Edits to a minibinder against a BrnT family toxin

The target was a BrnT family toxin from Actinomycetes, possibly one domain of the full protein.

Target sequence: MYYDEGVGYRPIQWTERSEEHIARHGVTPEEVEEVVFSRPQWEALGRDDSTLVYGTTDAGRYLLVVLADSVAESEAWYVATARDMTQRERKLFVQKAR

Starting binder sequence: GDEEDAEERRRRKEELIEAAQEAYQEAYIELPSSSREIKKRLKGSFAGFLAAVEGDDDGNYSYFDDAEAFRGKSAEELIEIGEKAAQ

Backbone model:
Amino acid sequence: MYYDEGVGYRPIQWTERSEEHIARHGVTPEEVEEVVFSRPQWEALGRDDSTLVYGTTDAGRYLLVVLADSVAESEAWYVATARDMTQRERKLFVQKAR
Amino acid sequence: GDEEDAEERRRRKEELIEAAQEAYQEAYIELPSSSREIKKRLKGSFAGFLAAVEGDDDGNYSYFDDAEAFRGKSAEELIEIGEKAAQ
């Protein structure tokens, strides 16, 4: 099966809390969407059925975005958190992203 | 007038739904992967809550009309709230 459903298959359902949470790391919803909906990226499985998305913003910022299922919309993402990659994560990202 | 009262009821309904959505979402993301059945029930009970609130044209939101009623609730408590609202 070669269907690529990637993280860009589902829209993001923003809430006041999710926007406020990522703002604590200096991240905007626009930056998150650039990472989630653009290539290159590296997708991995996180804790508790979360999905980790490593990618870059249009300005070249390296982010990790943590996604969960939205309860409000079937087939949508909820952004649990987003932050800058660590140096180790950036190194792995360069090797793995496609 | 009646139109102004209808707008106020709509605004309060939207605020209630938003508060409930935040609480359900927070509880959902904290559940471990081993709780897959509870995760499914939580999403289903929120859908039931929405259906009950949206179907209440007269604005009788006797289930909960205060955002604080959802704050800090466990997934099991939220499931009970949503399933009772849908009855």

All structures were computed, and each change in binding described here is a prediction rather than a measurement.

Round 1 changed binder Ile29 to Thr and Phe46 to Tyr. Ile29, in the first helix, had rested on target Tyr78, and Phe46, in the second, on target Val71 and Ala72. Predicted binding was weaker. Thr29 only grazed target Ala68 and Tyr78, and Tyr46 kept Ala72 but lost Val71, although binder Lys43 gained a hydrogen bond to the target Ser70 backbone. Both edits added a hydroxyl at a nonpolar contact, and either may have loosened the packing.

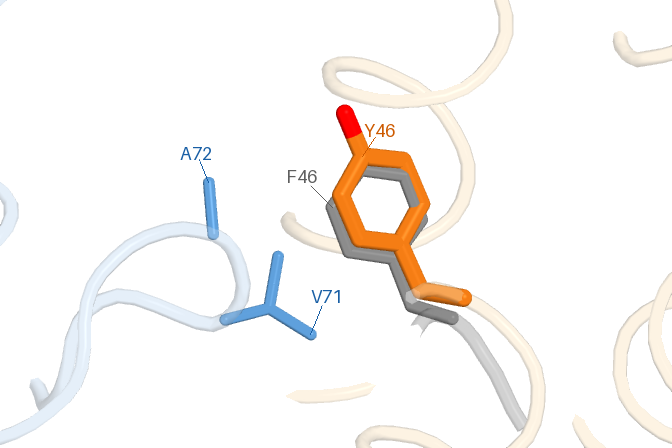
Phe46 to Tyr beside target Val71 and Ala72, with the old side chain gray, the new one orange and target residues blue. Each close-up shows one of several predicted models, with close polar atoms joined by dashes; the text goes by what most predictions agree on, which may be fewer bonds.

Round 2 returned to the starting baseline and changed Glu26 to Lys and Tyr28 to Leu, both in the first helix. Glu26 had formed a salt bridge with target Arg17, while Tyr28 had hydrogen-bonded to target Asp69 and lain against Asp69 and Val71. Predicted affinity was lower. Lys26 found no steady partner, Leu28 kept the packing without the hydrogen bond, and binder Glu22 lost its bond to the target Arg17 backbone. The missing hydroxyl or a positive charge near the arginine could have been responsible.

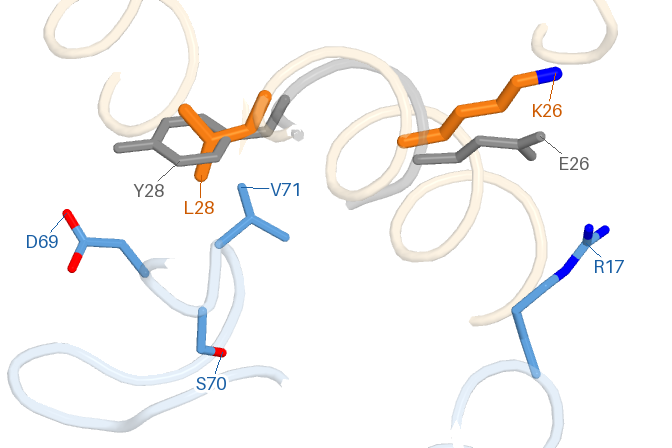
Tyr28 to Leu and Glu26 to Lys, with target Arg17, Asp69, Ser70 and Val71.

In round 3, Arg36 to Ile was paired with Phe46 to Ile in the second helix. Arg36 had made no steady target contact, and Phe46 had covered target Val71 and Ala72. The variant was predicted to bind more weakly. Ile46 touched the same residues and Ile36 stayed clear of the target, so the contacts did not explain the loss.

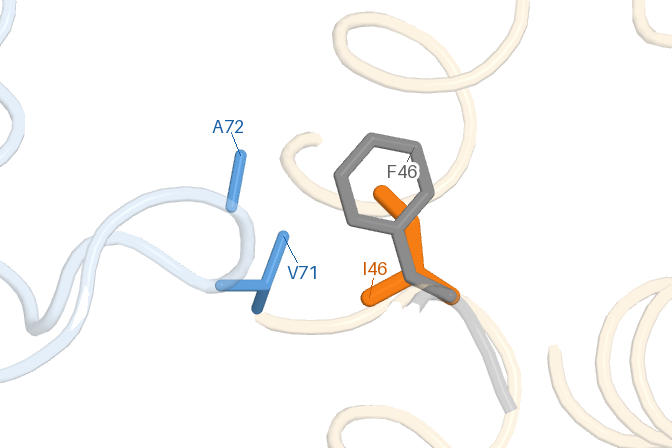
Phe46 to Ile, with target Val71 and Ala72.

Round 4 combined Tyr28 to Lys with Leu31 to Asn. Tyr28 had held target Asp69 and Val71, whereas Leu31, in the loop after the first helix, had just brushed target Asp48. Predicted binding was much weaker, and the binder could not be placed reliably. Lysine complemented the aspartate in charge, but perhaps could not replace a rigid ring that both packed and positioned a hydrogen bond.

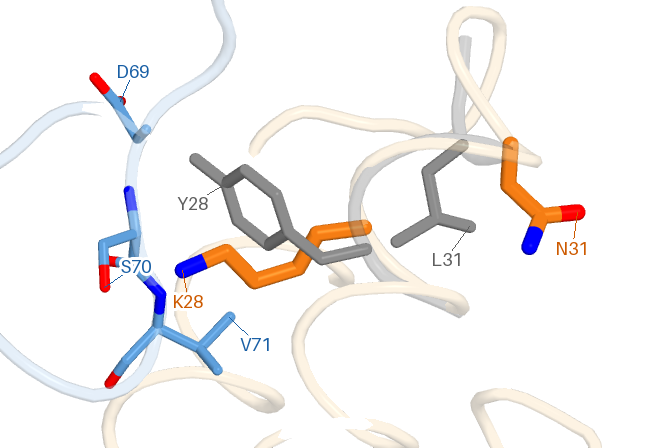
Tyr28 to Lys and Leu31 to Asn, overlaid on the earlier design's pose, with target Asp69, Ser70 and Val71.

Round 5 changed Gln21 to Thr and Glu22 to Tyr in the first helix. Gln21 had leaned on target Ala72, and Glu22 had lain against target Arg17 and hydrogen-bonded to its backbone. Predicted affinity was far lower. Thr21 scarcely reached target Val71 and Ala72. Tyr22 met Arg17 without the hydrogen bond, and binder Glu26 lost its salt bridge. Shortening one side chain while putting a bulky, neutral ring beside the arginine may have unsettled this edge.

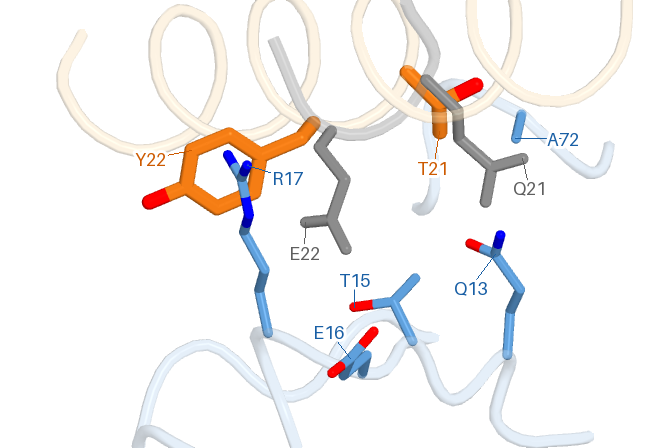
Glu22 to Tyr and Gln21 to Thr, with target Gln13, Thr15, Glu16, Arg17 and Ala72.

The edits in round 6 were Glu26 to Leu, at the salt bridge with target Arg17, and Phe46 to His, at the contact with target Val71 and Ala72. This design was predicted to bind far more weakly, and its position on the target was uncertain. The more polar histidine ring plausibly suited the nonpolar patch poorly, though the leucine could also have contributed.

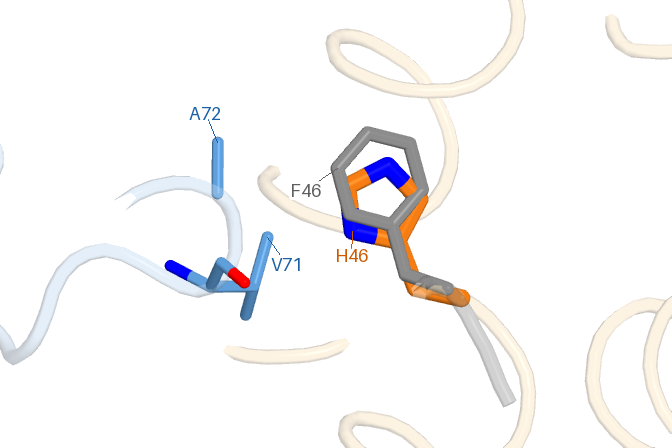
Phe46 to His, with target Val71 and Ala72.

Round 7 took Lys39 to Ile and Phe46 to Tyr. From the second helix, Lys39 had made a salt bridge with target Asp49 and a hydrogen bond to the Asp48 backbone, while Phe46 had sat on target Val71 and Ala72. Predicted binding was much weaker, with no dependable model of the complex. Tyr46 had accompanied a smaller loss in round 1, which suggested a role for the lysine's charge, although the partner edits differed.

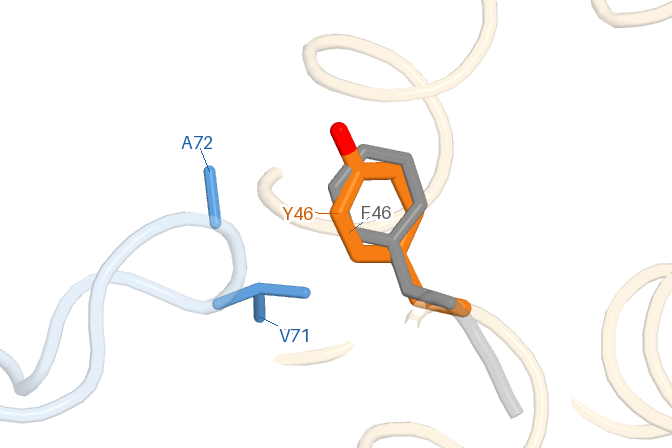
Phe46 to Tyr, with target Val71 and Ala72.

Round 8 shortened two side chains in the first helix, Leu16 to Val and Glu22 to Asp. Leu16 had no steady target contact, and Glu22 had touched target Arg17 and bonded to its backbone. Predicted binding was stronger, and both edits entered the baseline. Val16 remained out of contact, Asp22 rested on Arg17 without the hydrogen bond, and binder Ile29 now packed against target Ala68. The helix may have settled more favorably while keeping an acid near the arginine, but neither edit could be credited alone.

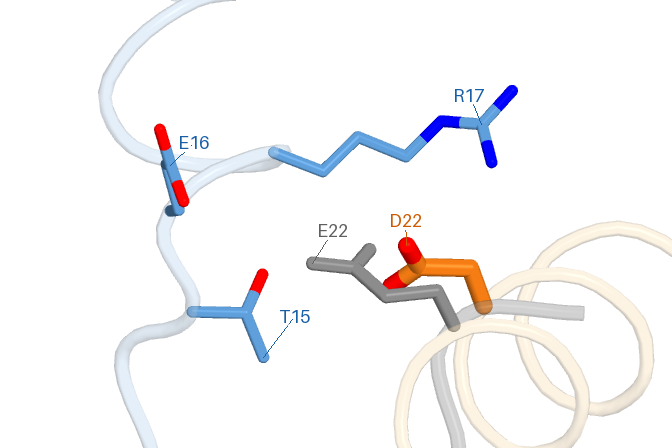
Glu22 to Asp, with target Thr15, Glu16 and Arg17.

Round 9 changed Gln25 to Ala and Phe46 to Leu. Gln25, in the first helix, had hydrogen-bonded to the backbone of target Asp69 and Val71 and nestled against Ser70, Val71 and Tyr78. Phe46 had covered target Val71 and Ala72. Predicted affinity was far lower, and no reliable binding arrangement emerged. A glutamine amide can both donate and accept hydrogen bonds, so alanine probably left the target loop without a well-matched partner, just as the ring at 46 was also removed.

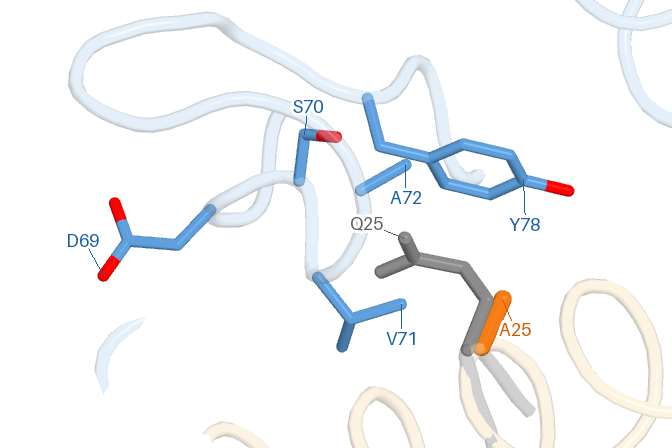
Gln25 to Ala, overlaid on the earlier design's pose, with target Asp69, Ser70, Val71, Ala72 and Tyr78.

In round 10, Tyr24 to Phe accompanied Gln25 to Met. Tyr24, also in the first helix, had only grazed target Val71, while Gln25 had gripped the backbone of that loop. The variant was predicted to bind much more weakly and could not be positioned with confidence. Methionine has roughly glutamine's size without its amide, which suggested that filling the space was not enough.

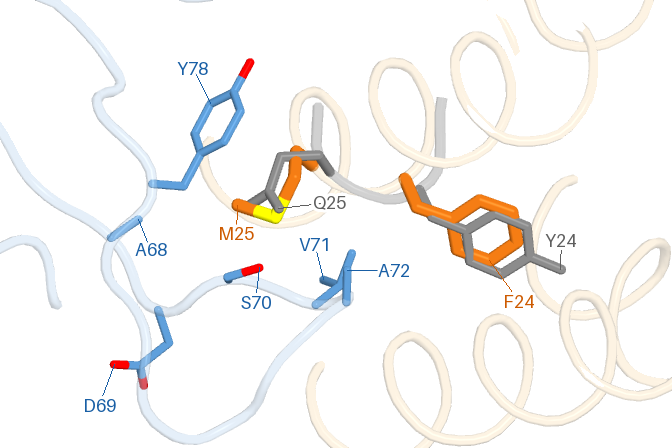
Gln25 to Met and Tyr24 to Phe, with target Ala68, Asp69, Ser70, Val71, Ala72 and Tyr78.

Round 11 changed Gln21 to Tyr, at the contact with target Ala72, and Gln25 to Val, at the bonds to the target Asp69 and Val71 backbone. Predicted binding was far weaker, leaving the placement unresolved. Short, branched valine could not supply those hydrogen bonds, a likely cause, though the larger ring at 21 might also have crowded the target.

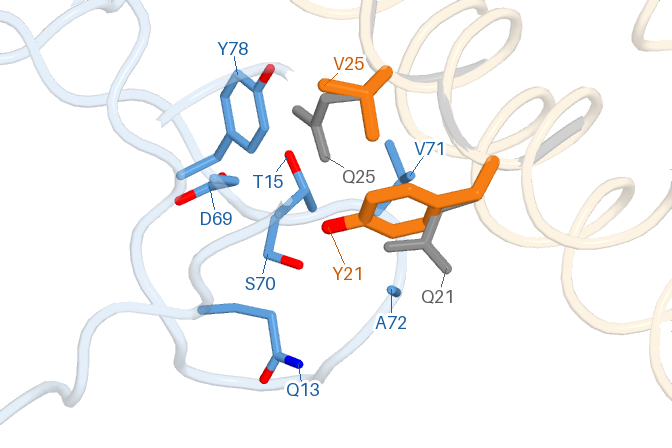
Gln21 to Tyr and Gln25 to Val, overlaid on the earlier design's pose, with target Gln13, Thr15, Asp69, Ser70, Val71, Ala72 and Tyr78.

Round 12 paired Glu26 to Ala with Leu31 to Ile. Glu26 had formed the salt bridge with target Arg17, and Leu31 had lightly touched target Asp48. Predicted affinity was about the same, and the baseline was kept. Ala26 made no steady contact, Ile31 still brushed Asp48, and binder Lys43 gained a hydrogen bond to the target Ser70 backbone. The salt bridge therefore seemed dispensable here, so its loss alone was unlikely to explain the earlier results at 26.

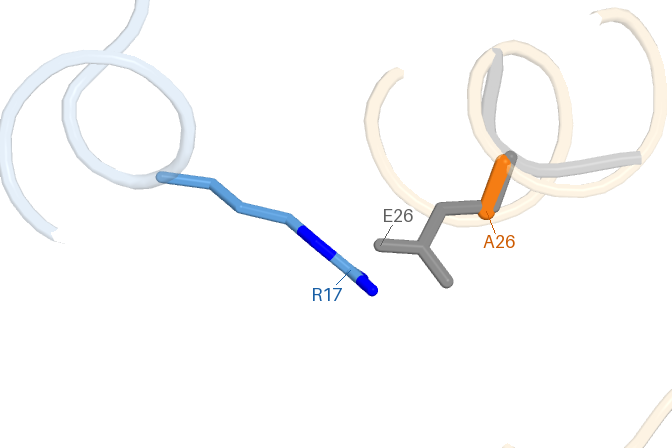
Glu26 to Ala, with target Arg17.

Round 13 changed Tyr24 to Lys and Lys43 to Leu. Tyr24 had skimmed target Val71, and Lys43 had packed against it from the second helix. This design was predicted to bind more weakly. Both new side chains kept similar contacts, but binder Ile29 lost its packing on target Ala68. A small shift of the binder was possible, though the contacts gave no clear cause.

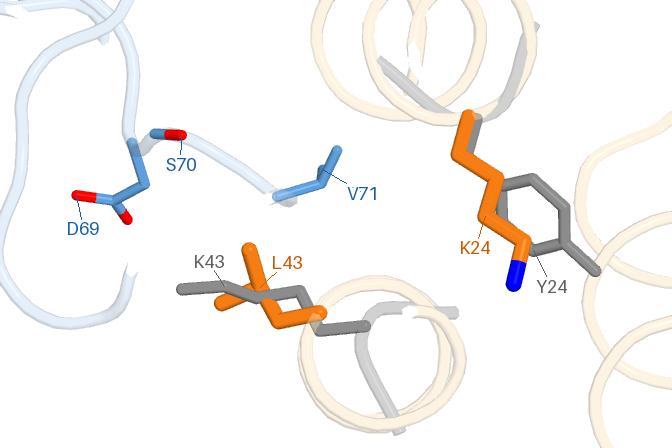
Lys43 to Leu and Tyr24 to Lys, with target Asp69, Ser70 and Val71.

Round 14 combined Ile29 to Met with Asp58 to Glu. Ile29 had rested on target Ala68, and Asp58, in a loop, had no steady target contact. Predicted affinity was higher, and both edits joined Val16 and Asp22 in the baseline. Met29 spread across Ala68, Tyr78 and Ala80 on the target's strands, while binder Gln25 gave up its packing on target Ser70 and Glu58 stayed out of contact. The long, flexible methionine probably fitted this nonpolar surface better, although it was not tested alone.

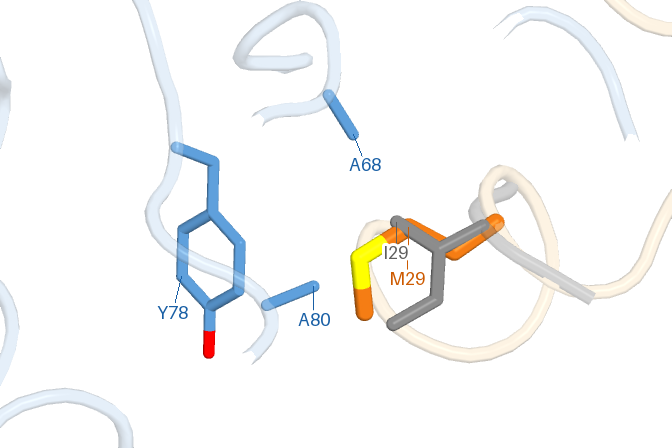
Ile29 to Met, with target Ala68, Tyr78 and Ala80.

In round 15 the edits were Ala23 to Gln and Glu30 to Ser, both in the first helix. Ala23 had no steady partner, and Glu30 had only brushed target Asp48. Predicted binding was essentially unchanged, so neither edit was kept. Gln23 just reached target Arg17 and Ser30 still grazed Asp48, consistent with tolerant positions at the rim of the interface.

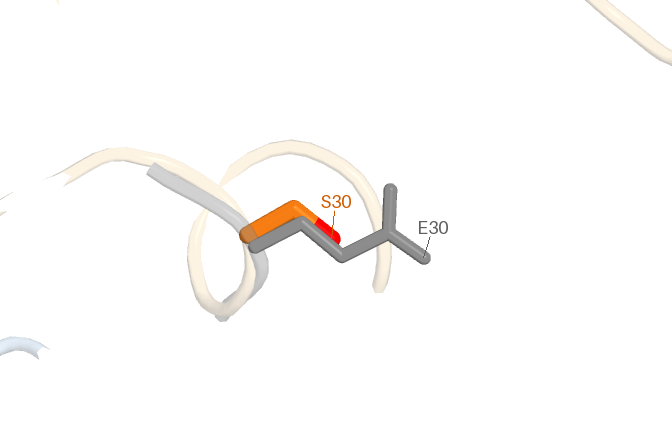
Glu30 to Ser, with no target residue near enough to be drawn.

Round 16 changed Glu26 to Leu and Met29 to Phe. Glu26 had paired with target Arg17, and Met29 had spanned target Ala68, Tyr78 and Ala80. Predicted binding was much weaker. Leu26 hardly touched Arg17, Phe29 kept the alanines but lost Tyr78, and binder Tyr28 lost its hydrogen bond to target Asp69. New contacts from binder Gln21 and Asp22 to target Thr15 did not compensate. The rigid ring may have displaced the helix, though Leu26 had also featured in the large loss of round 6.

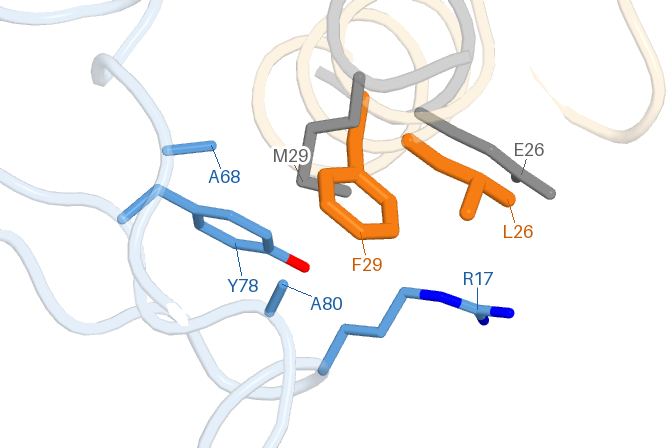
Met29 to Phe and Glu26 to Leu, with target Arg17, Ala68, Tyr78 and Ala80.

Round 17 took Glu26 to Asp and Lys39 to Tyr. Glu26 had bridged to target Arg17, and Lys39 had bound target Asp49 and the Asp48 backbone. Predicted affinity was far lower. Asp26 preserved its salt bridge, but Tyr39 made no steady contact. Binder Tyr28 also lost its bond to target Asp69, Met29 left target Ala80, and Phe46 left target Val71. As in round 7, removing the positive charge from the acidic loop was the likelier cause.

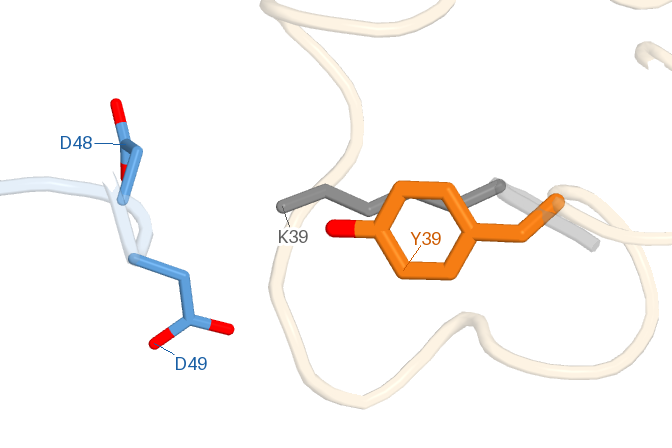
Lys39 to Tyr, with target Asp48 and Asp49.

Round 18 changed Asp22 to Trp and Tyr28 to Arg. Asp22 had lain against target Arg17, and Tyr28 had packed on target Asp69 and Val71 while bonding to the aspartate. The variant was predicted to bind far more weakly, with no trustworthy placement. A basic residue at 28 and a large ring at 22 had each appeared in a large loss before, so either could have been at fault.

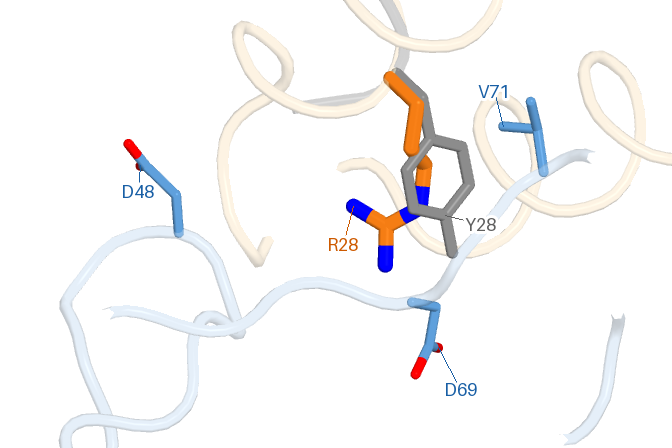
Tyr28 to Arg, with target Asp48, Asp69 and Val71.

Round 19 paired Ser33 to Arg with Lys43 to His. Ser33, in the loop between the first two helices, had grazed target Asp48 and Asp49, and Lys43 had rested on target Val71. Predicted binding was much weaker. Arg33 formed a salt bridge with target Asp49 and bonded to the Gly46 backbone, and His43 bonded to the target Val71 backbone. However, binder Tyr28 lost its hydrogen bond to target Asp69, and Lys39 lost its bond to the target Asp48 backbone. The new interactions may have come at the expense of better-placed ones.

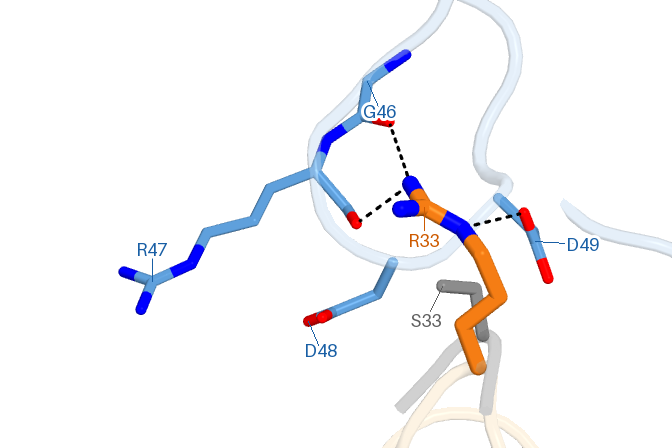
Ser33 to Arg, with target Gly46, Arg47, Asp48 and Asp49.

The best design overall was the baseline from round 14, carrying Leu16 to Val, Glu22 to Asp, Ile29 to Met and Asp58 to Glu. It was predicted to bind far more tightly than the starting design, and its interface was modelled with confidence.

Final binder sequence: GDEEDAEERRRRKEEVIEAAQDAYQEAYMELPSSSREIKKRLKGSFAGFLAAVEGDDEGNYSYFDDAEAFRGKSAEELIEIGEKAAQ

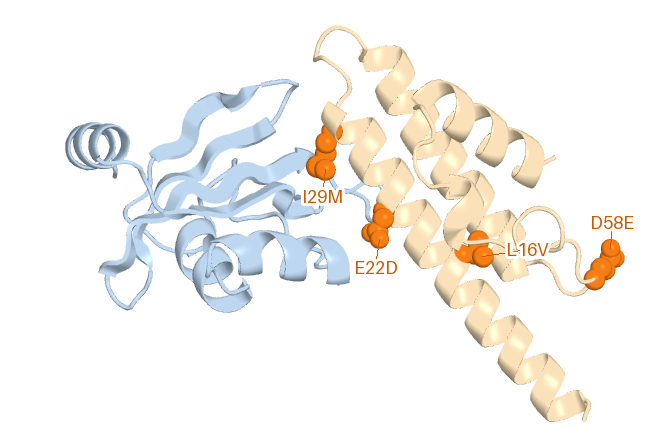
The whole final complex, with the target pale blue, the binder pale orange and the side chains that differ from the start as orange spheres.

Because edits always came in pairs, the preferences at single positions remained inferences. The predictions favored a binder built around the target loop from Asp69 to Ala72, with a glutamine amide at binder position 25 bonding to its backbone, Tyr28 bonding to target Asp69, and Phe46, Lys43 and Gln21 packing around target Val71 and Ala72. On the flanks, they favored a flexible nonpolar methionine at 29 over target Ala68, Tyr78 and Ala80, a lysine at 39 for target Asp48 and Asp49, and a small acid at 22 beside target Arg17. Binder positions 23 and 30 appeared tolerant, and 26 accepted alanine. The predictions disfavored nonpolar residues at 25, loss of the charge at 39, replacement of the rings at 28 or 46, bulky aromatics at 22 or 29, leucine or lysine at 26, and new contacts that displaced the existing hydrogen bonds.